# Tuning a nanobody against a polymerase beta nucleotidyltransferase domain-containing protein

The target was a polymerase beta nucleotidyltransferase domain-containing protein.

Target sequence: MLKGKSKIEEKITIATDYLKSLGCKEIILFGSLAIGDADEFSDIDLAVSGISPRTYFKTVTEISSKVGCKVDLITMDYISENFREKIRKEGRTLYAK

Starting nanobody, numbered sequentially along the chain: QVQLQESGGGLVQAGGSLRLSCAASGNTLSGLPVGWYRQAPGKEREFVAGILGSELTYADSVKGRFTISRDNAKNTVYLQMNSLKPEDTAVYYCAAFDFTRVPSYWGQGTQVTVSS

Predicted starting complex, target first:
């Protein structure tokens, strides 16, 4: 954990609010943070739906700076149904319209 | 593991053209989101053009002048840059993104300089 669990949850909230401001329809936390296996070097892994390709490409390189830690961002709009279901099954929904 | 190498940069006069290449080795780019980005001195890196699924997308500043394309046989993505302007001067980077892998893959960059 980077200085504890509450600090990483603050970063997740910052990321979620930012992604909501871009018009995302769904935001899912996945990876080690979603299953409670995070450490101080864990990335924030987020999957989103409902953003345009252009917004995705701009956001994927800006979001870590906006949040203040490493964020890996995946769009669910252009992946296989199997991968979408895996993300939804293993992840934690942070936001859904 | 994917390694990306950009090439094709150089010095060109305004109004001219260049074609940048992003060659991949170690694994295929097929099916991956691939984007071109650029960074001018003293500025933040900005998005230029990308392929996401079958969608091609461009930053407003380059739309109509730049074209992104993919050649799967050569495992290479291209950026055709026409009607170049001095404000296009930057180091151009390609990047590939894969949710099954961490981290994303970036090239070393290629310099493009457009003289007036």
């Amino acid at each position: 954990m980077l200085k504890g669990k509450s600090k990483i949850e603050e970063k997740i909230t910052i990321a979620t609010d930012y992604l909501k401001s871009l018009g995302c329809k769904e935001i899912i936390l996945f990876g080690s943070l979603a299953i409670g296996d995070a450490d101080e070097f864990s990335d924030i892994d987020l999957a989103v739906s409902g953003i345009s390709p252009r917004t995705y490409f701009k956001t994927v390189t800006e979001i870590s700076s906006k949040v203040g830690c490493k964020v890996d961002l995946i769009t669910m709009d252009y992946i296989s149904e199997n991968f979408r279901e895996k993300i939804r099954k293993e992840g934690r929904t942070l936001y859904a319209k | 593991q994917v390694q990306l190498q950009e090439s094709g940069g150089g010095l060109v006069q305004a109004g001219g053209s260049l074609r940048l290449s992003c060659a991949a080795s170690g694994n295929t780019l097929s099916g991956l989101p691939v984007g071109w980005y650029r960074q001018a001195p003293g500025k933040e890196r900005e998005f230029v053009a990308g392929i996401l699924g079958s969608e091609l997308t461009y930053a407003d500043s380059v739309k109509g002048r730049f074209t992104i394309s993919r050649d799967n046989a050569k495992n290479t993505v291209y950026l055709q840059m026409n009607s170049l302007k001095p404000e296009d001067t930057a180091v151009y980077y390609c990047a590939a993104f894969d949710f099954t892998r961490v981290p994303s893959y970036w090239g070393q960059g290629t310099q493009v300089t457009v003289s007036s």

Every structure and every change in binding described here was computed, and none was measured.

## Round 1: G50K/F97Y

The modeled complex suggested that G50K/F97Y greatly loosened binding compared with the starting nanobody. In that first working design, the binder's G50 in CDR2 only grazed the target's F57, while its F97 in CDR3 packed against the target's F57 and V60. The variant could not be placed on the target with confidence, so there were no new contacts to read.

Lysine puts a long, charged side chain where glycine had none, and tyrosine adds a polar hydroxyl to a ring in a hydrophobic contact. Either could have disturbed the fit around the target's F57. Neither mutation was kept.

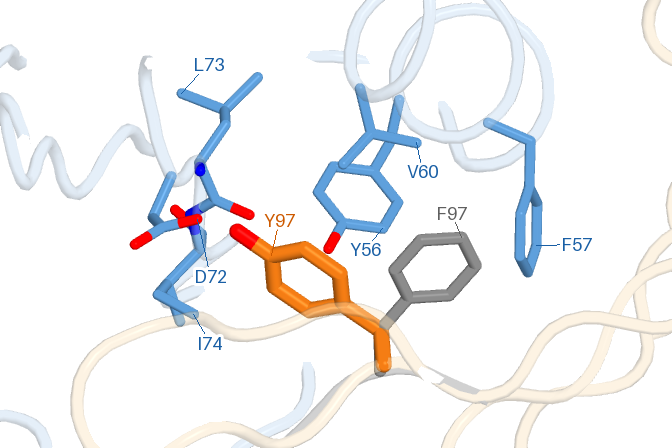
F97Y, with the variant laid onto the earlier design's pose near the target's Y56, F57 and V60, showing the old side chain in gray, the new one in orange and target residues in blue. Each close-up shows one of several predicted models, with close polar atoms joined by dashes; a bond that most other predictions lack is treated as absent in the text.

## Round 2: E55M

Against the working design, the E55M variant roughly tied on predicted affinity. The binder's E55 in CDR2 had packed against the target's P53 and Y78, and methionine kept only the contact with Y78. Trading a negative charge for a flexible hydrophobic chain made little difference, which suggests that the charge was not essential. The working design kept E55.

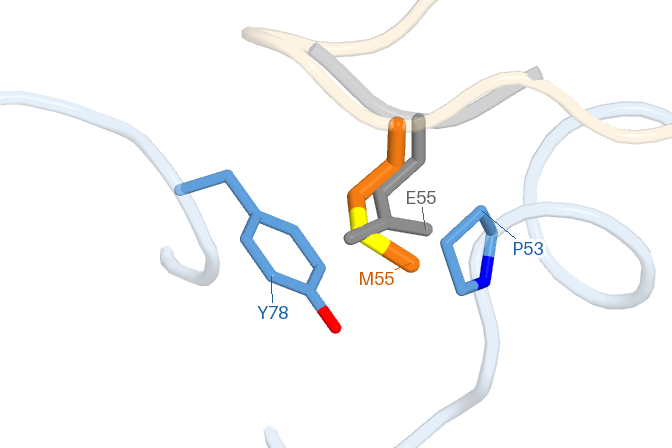
E55M beside the target's P53 and Y78.

## Round 3: I51Y

The I51Y variant was predicted to perform on par with the working design. The binder's I51 in CDR2 made only marginal contact with the target's F57, and the same was true of tyrosine. A bigger aromatic side chain helps only if it reaches something, and this one probably pointed away from the binding surface. It was not carried forward.

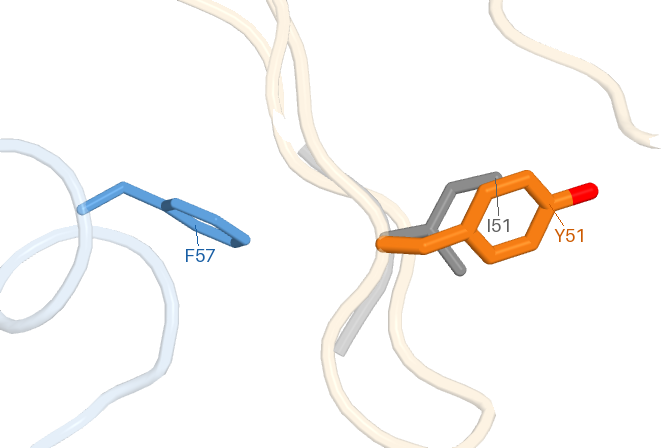
I51Y near the target's F57.

## Round 4: G50P

Modeled with the target, the G50P variant appeared to be a far weaker binder than the working design. Where the binder's glycine had brushed the target's F57, proline left the complex without a reliable pose.

This time position 50 changed alone. Proline restricts the backbone and removes an amide hydrogen, both awkward in a beta strand. Since the lysine variant in round 1 also lost its pose, one reading is that the target's F57 needed the room glycine leaves, though the binder's own fold may also have suffered. G50 stayed.

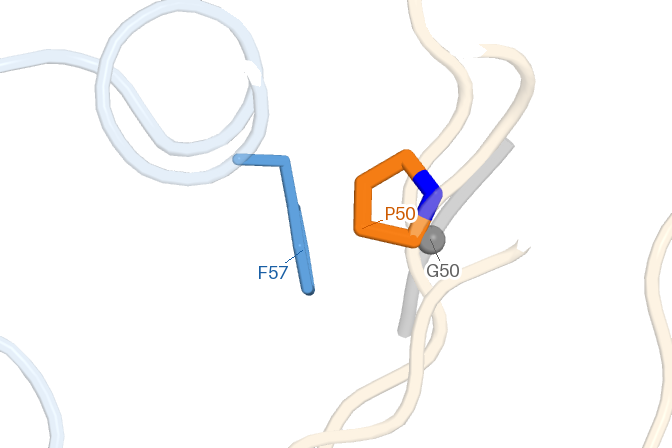
G50P, with the variant laid onto the earlier design's pose beside the target's F57.

## Round 5: P33V/F97E

The model suggested that P33V/F97E loosened binding relative to the working design. In the binder's CDR1, P33 had packed against the target's F57, and valine reached both F57 and Y56. At binder position 97, glutamate gave up phenylalanine's contacts with the target's F57 and V60. It instead hydrogen-bonded to the target's Y56 and to the backbone of I74 and T75, and packed against I74.

The changes spread. The backbone of the binder's Y58 gained a hydrogen bond to the target's R54, but the binder's framework Y37 lost both its packing on the target's F57 and its hydrogen bond to that residue's backbone. The binder's T57 also lost touch with the target's P53. New hydrogen bonds apparently did not repay the weakened grip on F57, perhaps because burying a charge is costly. The two mutations could not be judged separately, and both were dropped.

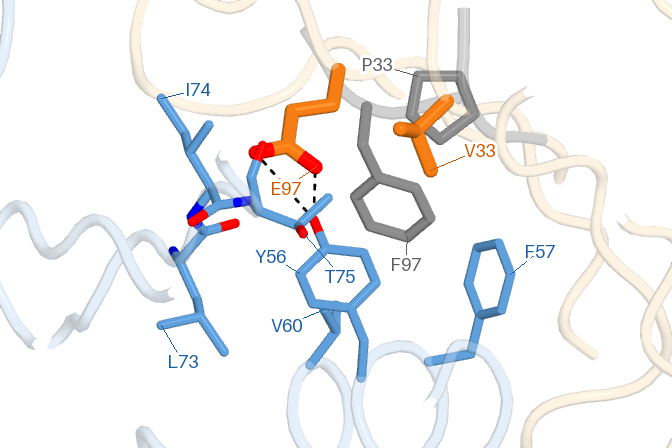
P33V/F97E among the target's Y56, F57, V60, I74 and T75.

## Round 6: V34W

On predicted affinity, V34W finished about level with the working design. The binder's V34 in CDR1 had hardly any contact with the target's F57, and tryptophan did no more. Elsewhere, the binder's P33 picked up the target's Y56, and its F97 picked up the target's T61. The bulky ring may have nudged its neighbors, but those extra contacts brought no clear benefit, and V34 remained.

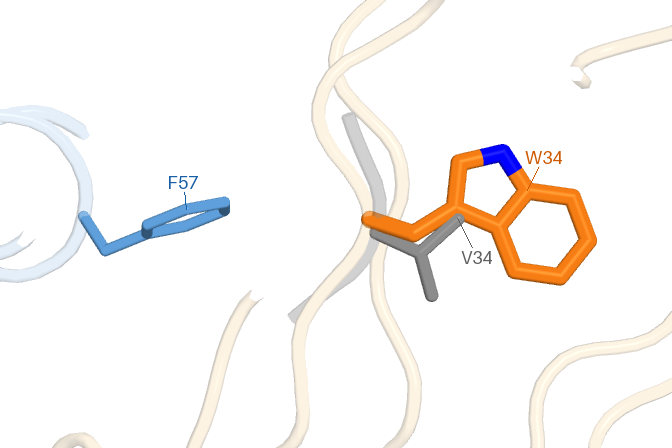
V34W near the target's F57.

## Round 7: E55N

In the predictions, E55N performed much like the working design. The shorter, neutral asparagine kept the contact with the target's P53 and lost the one with Y78, the reverse of methionine in round 2. Binder position 55 could evidently give up either contact, along with its charge, at little cost. The working design was unchanged.

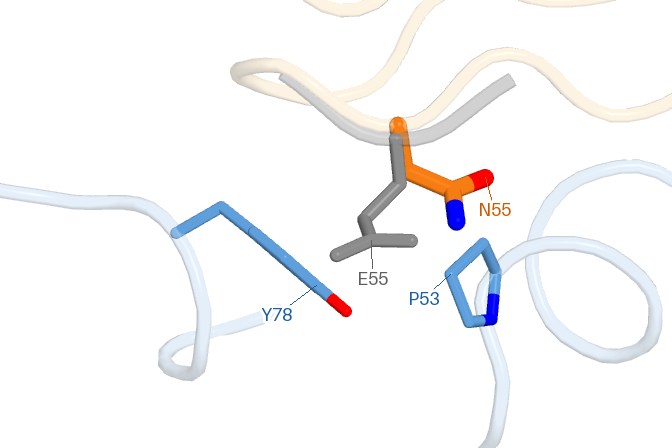
E55N beside the target's P53 and Y78.

## Round 8: S54G

In the modeled complex, the S54G variant appeared to be a stronger binder than the working design. Neither serine nor glycine at this CDR2 position made steady contact with the target. The one contact gained was in the binder's CDR3, where T100 now packed against the target's F83.

Glycine can adopt backbone angles that strain other residues, so it may have let the CDR2 turn settle more comfortably. That is an inference, as the local contacts did not explain the gain. S54G became part of the working design.

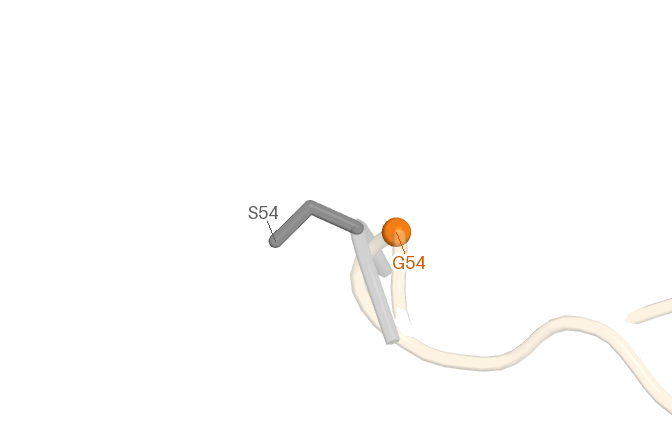
S54G, with no target residue close enough to be drawn.

## Round 9: F99L

The modeled complex indicated that F99L weakened binding compared with the new working design. There, the binder's F99 in CDR3 lay against the target's Y56, I74, T75 and I79. Leucine kept I79 and reached Y78, but lost the other three.

Both side chains are hydrophobic, so the difference probably came down to size and shape. A broad, flat ring could span this patch from the target's helix to the neighboring strand, while leucine covered only an edge. F99 was retained.

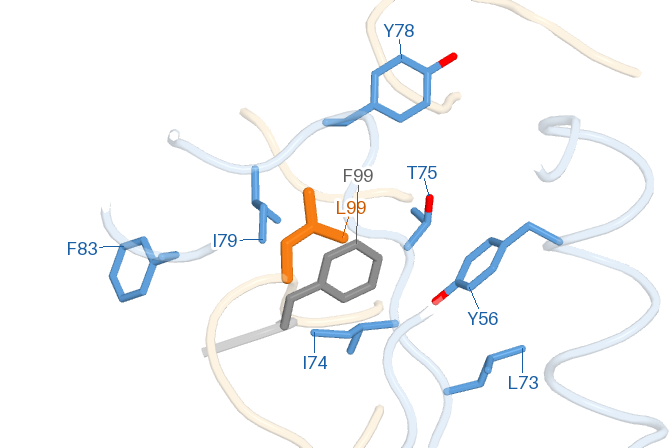
F99L among the target's Y56, I74, T75, Y78 and I79.

## Round 10: E55D/F99I

Against the working design, E55D/F99I lost on predicted affinity. The binder's E55, which in this design packed against the target's P53, became an aspartate that hydrogen-bonded to the target's Y78. Isoleucine at binder position 99 touched the target's I74, I79 and F83, but no longer Y56 or T75.

Leucine had lost those same two contacts, and position 55 had so far been forgiving, so the missing aromatic ring was the likelier cause. The pairing left that unproven, and neither mutation was kept.

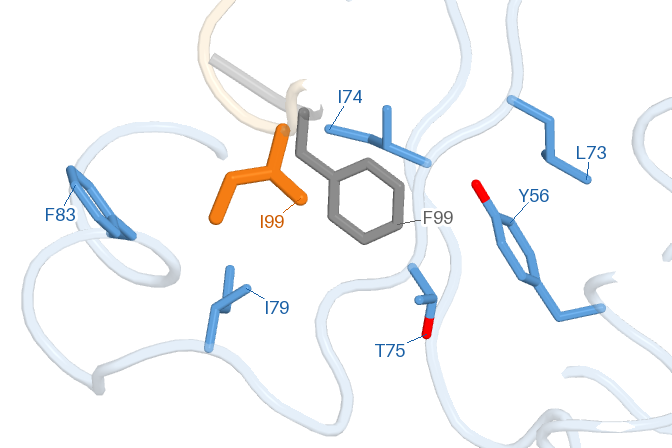
F99I among the target's Y56, I74, T75, I79 and F83.

## Round 11: Y58E/F97I

The Y58E/F97I variant was predicted to perform far worse than the working design. At binder position 58 in CDR2, glutamate only skimmed the target's R54, as tyrosine had, and formed no salt bridge. Isoleucine at binder position 97 kept the target's F57 and gained Y56 but lost V60. The binder's F99 also came away from the target's Y56 and T75.

A shorter, branched residue at 97 may have changed how CDR3 sat on the target, although losing the binder's Y58 could have mattered too. Both mutations were discarded.

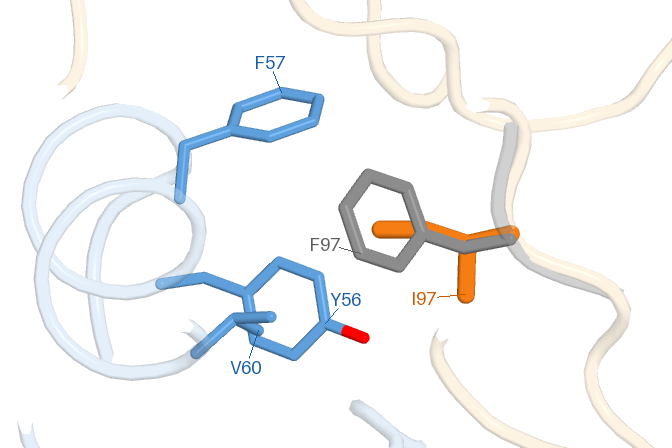
F97I beside the target's Y56, F57 and V60.

## Round 12: L52I/T100P

Modeled with the target, L52I/T100P looked like a stronger binder than the working design. The binder's L52 in CDR2 had packed against the target's P53, Y56, F57, T75 and Y78, and isoleucine kept all but T75. In the binder's CDR3, proline preserved threonine's contact with the target's F83 and added F30.

A nonpolar proline plausibly suited those two aromatic rings, but neither mutation was tried alone. The binder's F99 lost the target's Y56 and T75 here as well, so that loss by itself could not account for the earlier setbacks. Both mutations joined S54G in the working design.

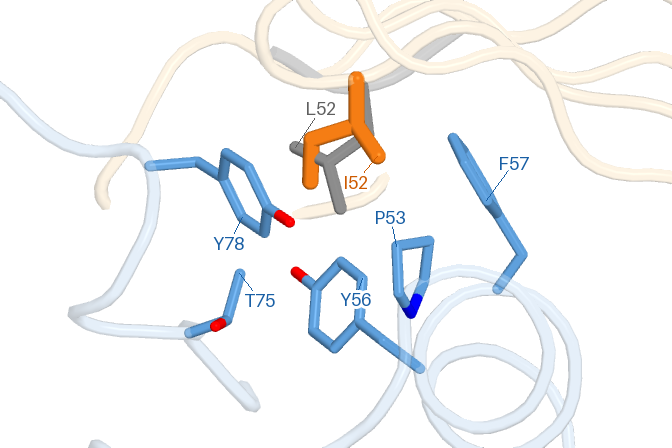
L52I among the target's P53, Y56, F57, T75 and Y78.

## Round 13: G35D/F97M

The model suggested that G35D/F97M sharply loosened binding relative to the working design. The binder's G35 in CDR1 had sat at the fringe of the target's F57, while its F97 packed against the target's Y56, F57 and V60. The variant gave no trustworthy pose.

Aspartate may have pushed a charge into the tight space beside the target's F57, and methionine lacks the rigid, flat face of phenylalanine. Either could have been responsible, and the working design kept G35 and F97.

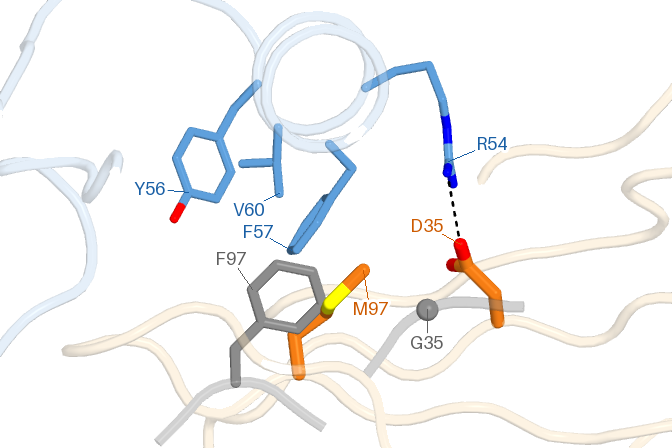
G35D/F97M near the target's R54, Y56, F57 and V60.

## Round 14: I52P

Against the working design, I52P lost heavily on predicted affinity. Proline still touched the target's P53, F57 and Y78, giving up only Y56, which seemed too little to explain so large a drop. Leucine and isoleucine both offer hydrophobic bulk on an ordinary backbone, whereas proline may have distorted the binder's CDR2 or filled the site less well. I52 stayed.

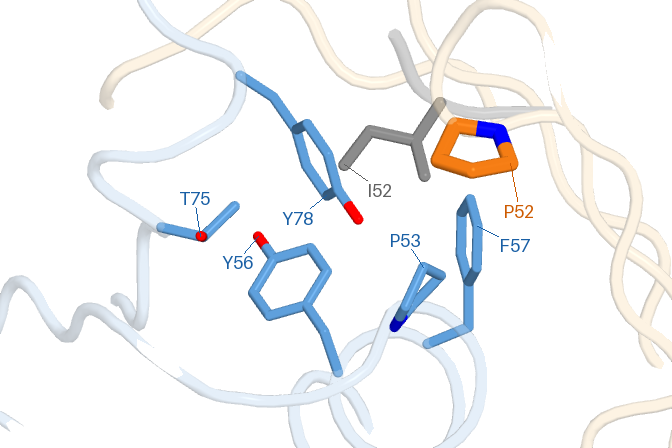
I52P among the target's P53, Y56, F57, T75 and Y78.

## Round 15: P100V/P103K

The P100V/P103K variant was predicted to outperform the working design. Valine at binder position 100 held on to the target's F83 but let go of F30, which the binder's V102 took up. The binder's P103 had packed against the target's V60 and T61, while lysine made no lasting contact. The binder's F99 regained the target's Y56 and T75, and its I52 lost the target's Y56.

Both mutated positions thus touched less of the target than before. Removing two prolines may have freed CDR3 to seat its other hydrophobic residues better, though the credit could not be divided. Both mutations were carried forward.

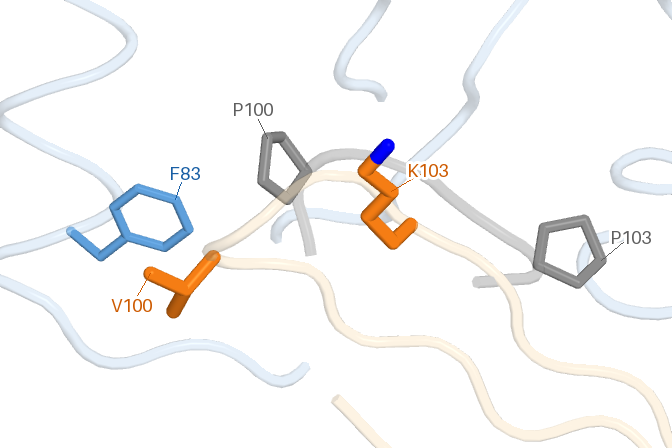
P100V/P103K near the target's F83, with the old binder laid onto the new pose.

## Round 16: E55A/T57P

In its modeled complex, E55A/T57P seemed no different as a binder from the working design. The binder's E55 had been packing against and hydrogen-bonding to the target's Y78, whereas alanine touched only the target's P53. Proline at binder position 57 in CDR2 matched threonine's contacts with the target's P53, R54 and F57. The hydrogen bond looked dispensable, unless the two changes offset each other. Neither was adopted.

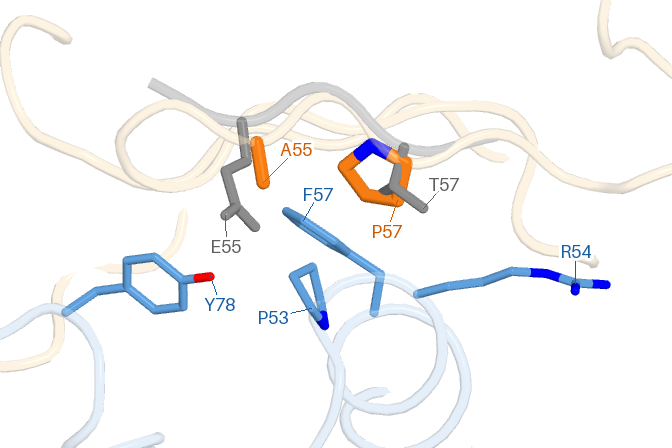
E55A/T57P beside the target's P53, R54, F57 and Y78.

## The final design and what the target wants

The best design came from round 15 and carried L52I/S54G/T100V/P103K relative to the start. It was predicted to bind far better than the starting nanobody, with a confidently modeled interface.

Final sequence: QVQLQESGGGLVQAGGSLRLSCAASGNTLSGLPVGWYRQAPGKEREFVAGIIGGELTYADSVKGRFTISRDNAKNTVYLQMNSLKPEDTAVYYCAAFDFVRVKSYWGQGTQVTVSS

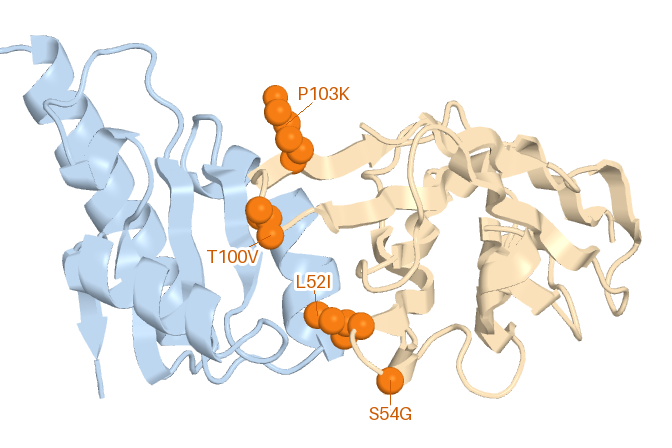
The whole final complex, with the target in pale blue, the binder in pale orange and the side chains that differ from the start as orange spheres.

The predictions favored a snug, mostly hydrophobic fit around the target's helical F57, which was surrounded by the binder's P33, Y37, F47, I52, T57 and F97. The binder's framework also supplied polar anchors: Y37 hydrogen-bonded to the backbone of the target's F57, and D60 formed a salt bridge with the target's R54. The binder's W106 rested on the target's T61. These framework contacts were never tested by direct mutation.

In the binder's CDR3, the models favored phenylalanine at 99 to span the target's Y56, I74, T75 and I79. They also pointed to phenylalanine at 97, since every variant that replaced it fared worse, though always with a second mutation. The binder's V100 and V102 extended the nonpolar surface to the target's F83 and F30. In CDR2, the predictions favored leucine or isoleucine at 52 and glycine at 54, while 55 tolerated varied chemistry.

The modeled results argued against proline at binder positions 50 and 52, smaller aliphatic residues at 99 and, less certainly, charges at 35, 50 or 97 near the target's F57. Extra bulk at 34 or 51 bought nothing. The favored binder kept its aromatic contacts and the glycines at 35 and 50, and found its predicted gains in the loops around them.